# Side-chain changes in a minibinder against a Holliday junction resolvase

The target, a Holliday junction resolvase from Actinomycetes: MNTVDVFVPGRPAPQGSKRHVGNGVMVESSKHVKPWRQDVREAVLNAMDGQSGWARGVPLWARIEFLMPRPSTARRGDAWHVKRPDLDKLVRAVLDAVGSAGLWADDSQVASLSVSKMLVRNHDASGCHVIVGELR

The starting binder, 84 residues long: EEEVKKLEELLKKGGGMVFQMEFNPKVLERLPKNIRLALKNFKKEVERNGGIVPKRLFKKYKDVLKPYLEAYKEYLKDEKKEKQ

Here is the predicted structure of the unmutated complex.
């Protein structure tokens, strides 16, 4: 399996945010997380180009760069996204989706992870840049 | 070219149509890496769906398809000036 390098357009959604809807039931507070994960999964599957993912025990690095939609209050020079959703919850959603695509056998194979959360530049596409490779 | 018209039709309809075109490498060079990667994935997904772009797939990629169209229009303007 060679290095996977993909940009997934869309609005990144957080994993693990829960809220009560009554009667002791807990649901995802973001109704967009499932469609977002499906988009990431499909983009990774397409980038794999029919190849099998990395076998169990292969050490991996990953880089995930989020480009978040600009809020209406964002100033022209603002580069960093410093509002909710939290970066770790966005990362969890992407890692779950990448694993569900079969790129690796287990999330524990990711031994090195680099992440960032920025505002998309004017007229650029929001989404996330996902790069995964084998550690030497 | 006819490819600009096909892309404009897709953007107007919002999907639900057959779409068969190659992305021009000279136009792609004008775009950021992340958009080029997304367009590559878009083409693969369309081909796997028999050349059909359902509305769900269009919504996923519309924000990278629009910049490509704009870059193609600028490319064509530049080609026109060079030939004059």
């Amino acid at each position: 399996m060679n290095t996977v390098d993909v940009f997934v357009p869309g609005r990144p959604a957080p994993q693990g945010s829960k809220r009560h809807v009554g009667n002791g039931v807990m649901v995802e507070s973001s109704k967009h997380v499932k469609p977002w994960r499906q988009d990431v999964r499909e983009a990774v599957l397409n980038a794999m180009d029919g190849q099998s993912g990395w076998a169990r025990g292969v050490p991996l690095w990953a880089r995930i760069e989020f480009l978040m939609p600009r809020p209406s209050t964002a100033r022209r020079g603002d580069a960093w996204h410093v509002k909710r959703p939290d970066l770790d919850k966005l990362v969890r959603a992407v890692l779950d989706a990448v694993g569900s695509a079969g790129l690796w056998a287990d999330d524990s194979q990711v031994a090195s992870l680099s992440v960032s959360k920025m505002l998309v530049r004017n007229h650029d596409a929001s989404g996330c840049h996902v790069i995964v490779g084998e550690l030497r | 070219e006819e490819e600009v018209k096909k892309l404009e039709e897709l953007l107007k309809k919002g999907g639900g149509m057959v779409f068969q075109m190659e992305f021009n490498p000279k136009v792609l060079e004008r775009l950021p890496k992340n958009i080029r990667l997304a367009l590559k994935n878009f083409k693969k997904e369309v081909e796997r769906n028999g050349g059909i772009v359902p509305k769900r797939l269009f919504k996923k990629y519309k924000d990278v398809l629009k910049p490509y169209l704009e870059a193609y229009k600028e490319y064509l303007k530049d080609e026109k000036k060079e030939k004059q």

The site on the target includes a sheet face (D5, F7, P9, H129), a nearby loop (H123 to A125) and an acidic helix (D39, E42, N46) followed by D49. The binder meets it with helices 3 and 4.

Every structure and every shift in binding described here is predicted, and none is measured. Each round makes one change to the template, meaning the best binder so far.

## The sheet face and the binder's outer surface

Round 1 tries A38I in helix 3, where the alanine rests against target P9. The variant is a poorer predicted binder. It has no reliable pose to inspect, but a bulky, β-branched isoleucine may not fit where a methyl group does.

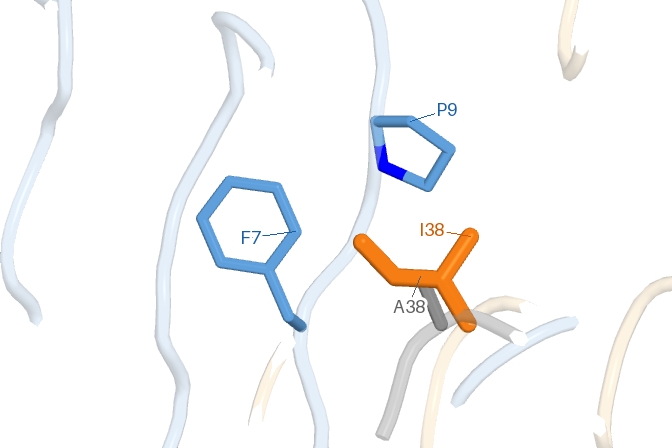
A38I beside target F7 and P9, with the old side chain in gray, the new one in orange and target residues in blue. Here and below, any dashes link polar atoms that lie close in one sampled model; the text follows the consensus of the predictions, so the two can differ.

In round 2, L37Y replaces a helix 3 leucine lying against target H129. By the model, binding becomes less likely. The placement is uncertain, so I can only infer that a rigid ring with a hydroxyl suits this spot less well than leucine.

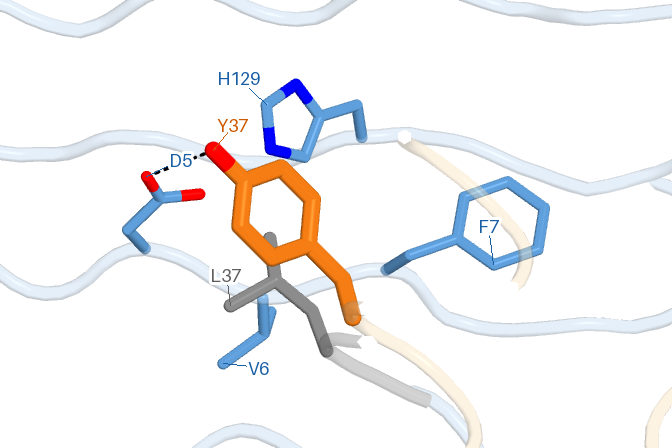
L37Y with target D5, V6, F7 and H129.

Round 3 makes V64T in helix 4, where the valine just grazes target P9 and A125. This is expected to reduce affinity, and no dependable pose emerges. Threonine has nearly the shape of valine, so the likely cost is a hydroxyl in nonpolar surroundings.

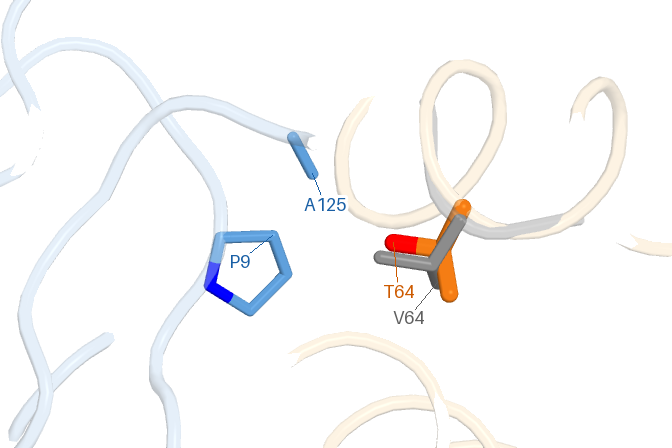
V64T near target P9 and A125.

Round 4 tests L10V in helix 1, at a leucine with no lasting target contact. Predicted binding is about the same. The valine also stays clear of the target, which probably explains why, and the starting design remains the template.

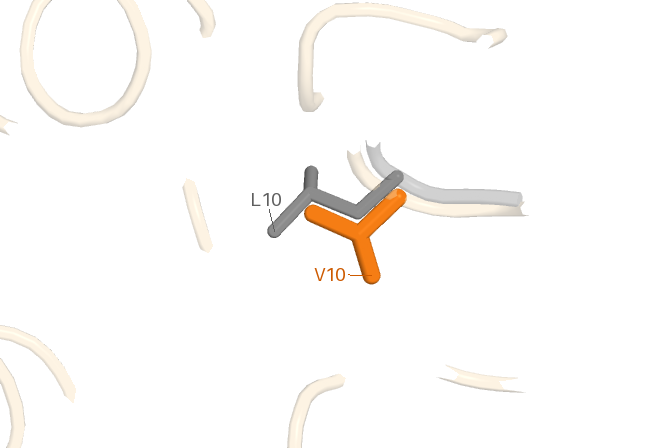
L10V, with no target residue close enough to draw.

## Along helix 3 and away from the site

Round 5 brings R48M to a helix 3 arginine that lies against target N46 and hydrogen-bonds to it. The result is less likely to bind, by the model, and cannot be placed with confidence. Methionine keeps a long chain, but presumably misses the hydrogen bond and the positive charge that suits this acidic region.

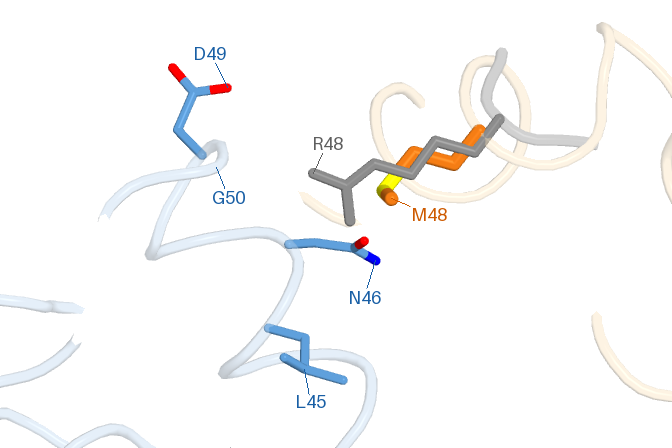
R48M with target L45, N46, D49 and G50.

Round 6 is N34T, at a helix 3 asparagine touching target F7. This gives a far better predicted binder, which becomes the template. T34 keeps the F7 contact and adds a hydrogen bond to target D124. Threonine seems suited to this boundary between sheet and loop, offering a methyl group for the aromatic ring and a hydroxyl for the carboxylate.

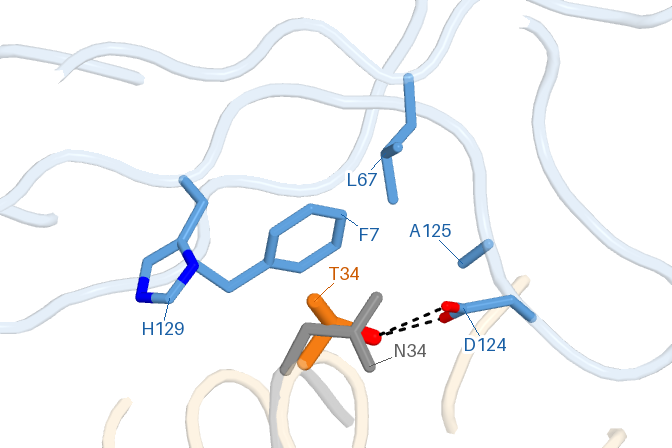
N34T among target F7, L67, D124, A125 and H129.

In round 7 the change is L37R, with the leucine now contacting target D5, V6, F7 and H129. Expected affinity falls sharply, and no reliable pose is found. Arginine could in principle pair with D5, but that apparently cannot replace leucine's nonpolar fit against the sheet.

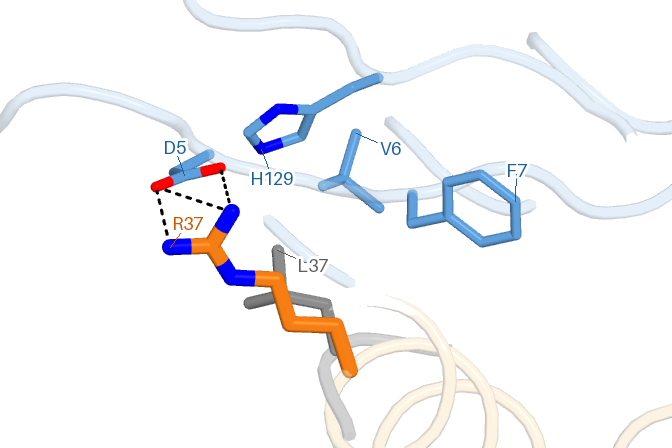
L37R facing target D5, V6, F7 and H129.

Round 8 makes V46A at a helix 3 position with no regular target partner. The variant is about as likely to bind, by the model, and is not kept. Alanine finds no partner either, and binder K44 stops packing against target N46 at no evident cost.

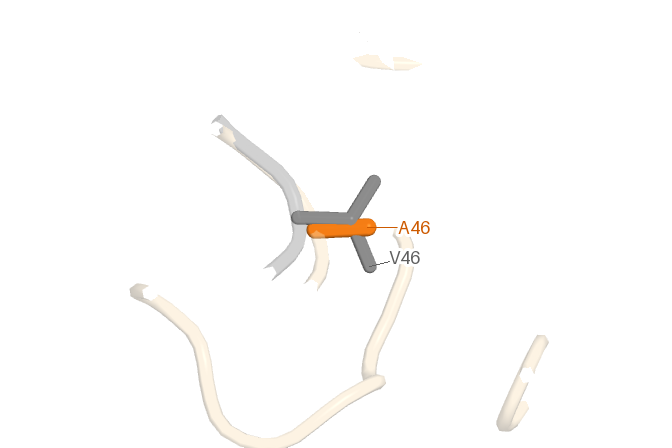
V46A, with no target residue within drawing range.

Round 9 puts G15K into a binder loop that does not engage the target. Expected affinity hardly moves, so the glycine stays. The lysine makes no stable contact, and although binder K60 loses its hydrogen bond to the backbone of target D39, that loss appears tolerable.

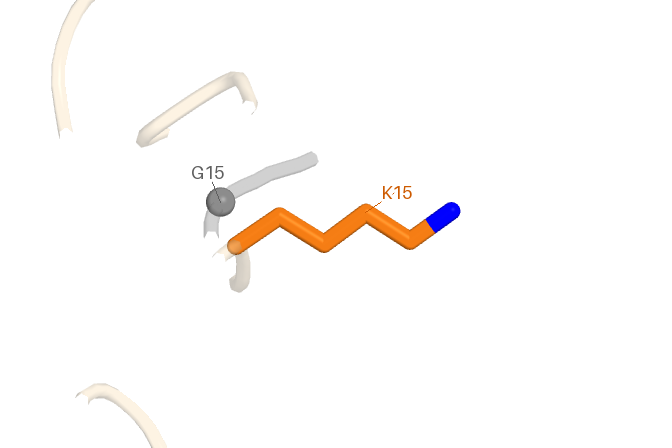
G15K, with no target residue near enough to show.

Round 10 tries K44G in helix 3, where the lysine touches target N46 and forms a salt bridge with target D49. The change is expected to enhance affinity and joins T34 in the template. G44 only brushes N46, but binder N41 now packs against that residue and hydrogen-bonds to it through both backbone and side chain. Removing the lysine may let the helices settle closer, outweighing the lost salt bridge and glycine's usual cost to helix stability.

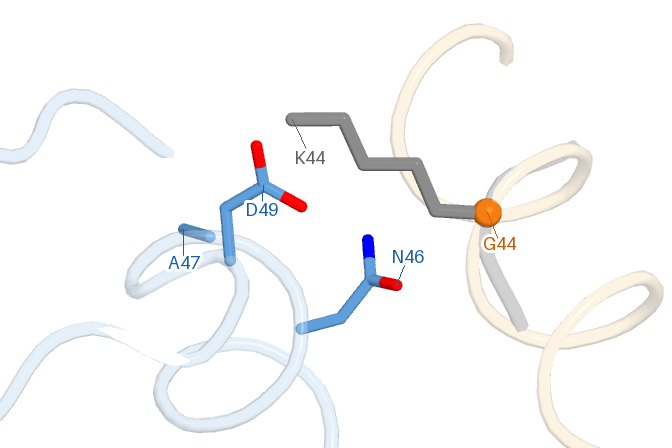
K44G opposite target N46, A47 and D49.

## Nonpolar contacts with the sheet and loop

Round 11 makes Y61L in helix 4, where the tyrosine leans on target P9. The model rates this variant much less likely to bind. L61 holds no steady contact, and hydrogen bonds disappear between the binder's E45 backbone and target N46, and between binder K60 and the target's D39 backbone. Aromatic rings stack well on proline, and the shorter leucine may let the neighboring interface slip.

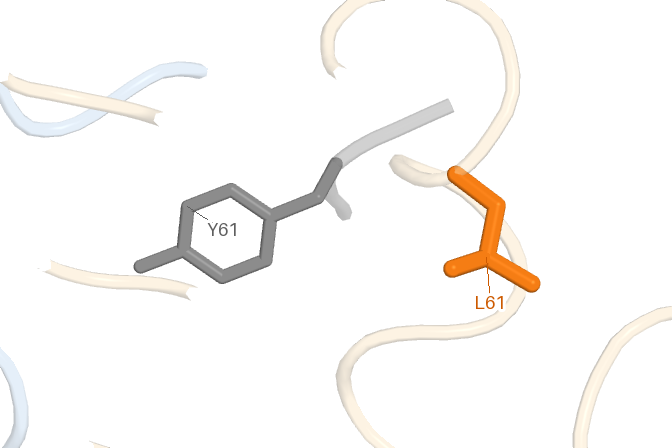
Y61L with the old binder laid onto the new pose, and no target residue close enough to draw.

In round 12, I35D replaces a helix 3 isoleucine that sits against target D124. The outcome is a far poorer predicted binder. D35 does not engage the target, binder P32 loses its contact with D124, binder T34 loses its hydrogen bond there, and binder L37 leaves target F7. Repulsion between the two aspartates plausibly pushes this end of the helix away.

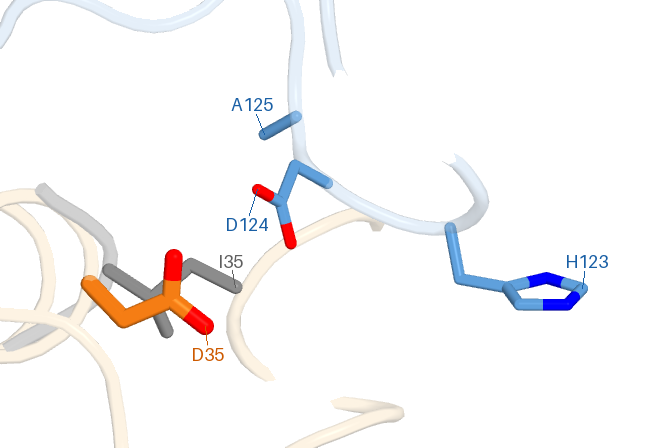
I35D next to target H123, D124 and A125.

Round 13 tests L37Q, the template's leucine being in contact with target D5, F7 and H129. A large drop in affinity is expected, with no trustworthy pose. Glutamine is close to leucine in size, which suggests that filling the space with a polar group is not enough.

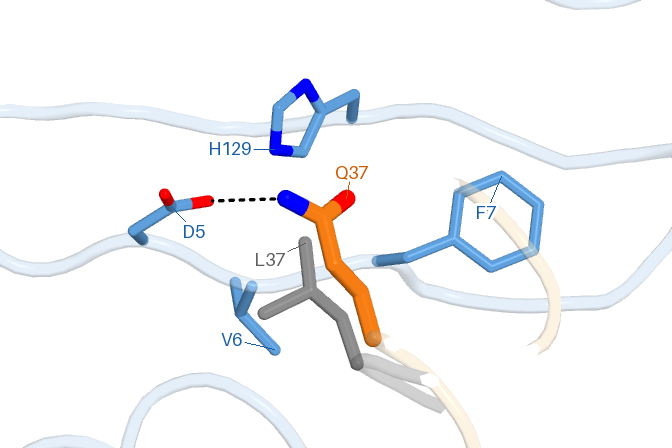
L37Q beside target D5, V6, F7 and H129.

Round 14 makes L37T, starting from those same leucine contacts. Binding is far less likely by the model, which again settles on no clear placement. Threonine is shorter, polar and β-branched. Taken with tyrosine, arginine and glutamine, it suggests that this patch prefers a nonpolar side chain shaped like leucine.

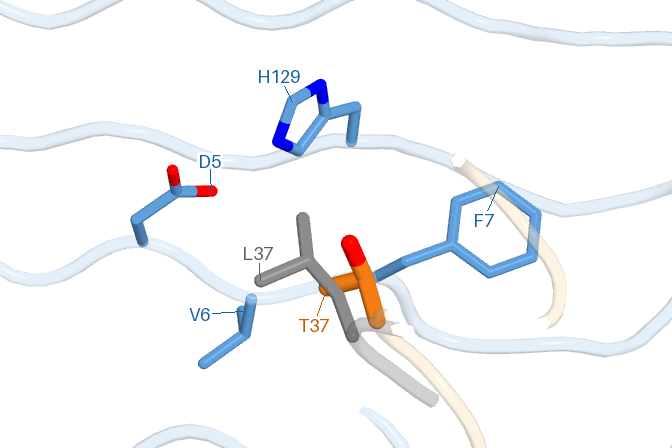
L37T against target D5, V6, F7 and H129.

## The edges of the interface

Round 15 is G44S, at the glycine that lightly touches target N46. The serine version is a poorer predicted binder, so G44 remains. S44 gains a hydrogen bond to N46, but binder L37, N41 and E45 lose their packing against target F7, A43 and E42, respectively. As with lysine, a side chain here may keep the helix from seating well, even while making a contact of its own.

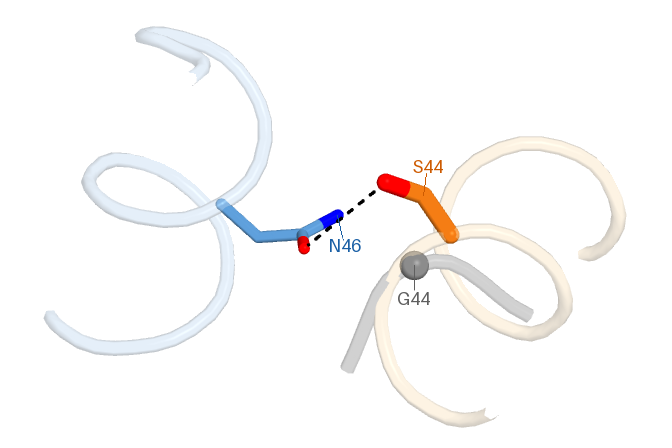
G44S with target N46.

Round 16 tries P67I in helix 4, where the proline has no consistent target contact. By the model, this variant is more likely to bind, and it becomes the template. I67 lies against target H123, D124 and A125, while binder A38 comes off target P9 and binder E45 stops packing against target E42. The added loop contact probably outweighs those losses, and replacing a proline may also steady the helix.

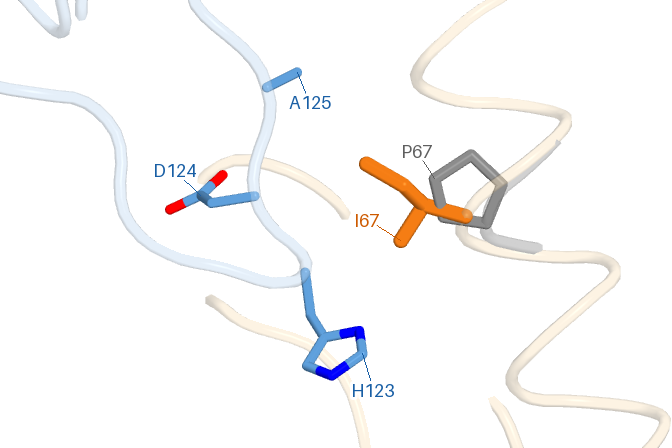
P67I alongside target H123, D124 and A125.

## The whole interface

The best design carries N34T/K44G/P67I. It is a far better predicted binder than the start, and its interface is modelled with confidence.

Its sequence: EEEVKKLEELLKKGGGMVFQMEFNPKVLERLPKTIRLALKNFKGEVERNGGIVPKRLFKKYKDVLKIYLEAYKEYLKDEKKEKQ

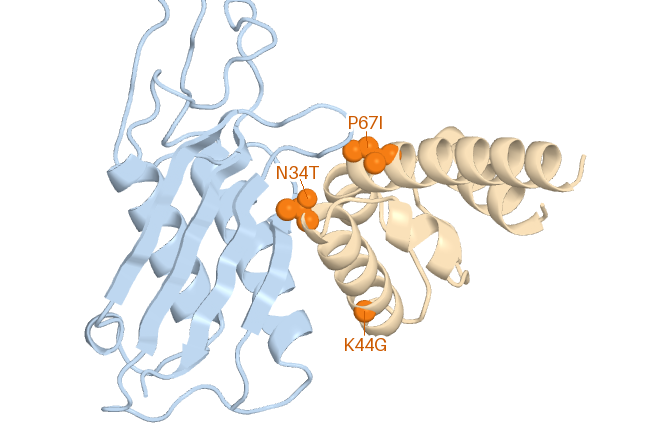
The final complex, with the target in pale blue, the binder in pale orange and the side chains that differ from the start as orange spheres.

On the target's sheet, the predictions favor binder L37 against D5, F7 and H129, with an aromatic Y61 and a nonpolar V64 on target P9. At the target's H123 to A125 loop, they favor nonpolar packing from binder I35 and I67, plus a threonine at 34 that reaches both target F7 and D124.

Along the target's acidic helix, the predictions favor glycine at binder position 44, with binder N41 and R48 hydrogen-bonding to target N46. Binder R56 and K60 supply complementary positive charge, though neither is varied here.

They argue against polar or bulkier replacements at binder position 37, extra bulk at 38, even a small side chain at 44, an acid at 35 and a hydroxyl at 64. They also disfavor giving up the ring at 61 or the arginine at 48.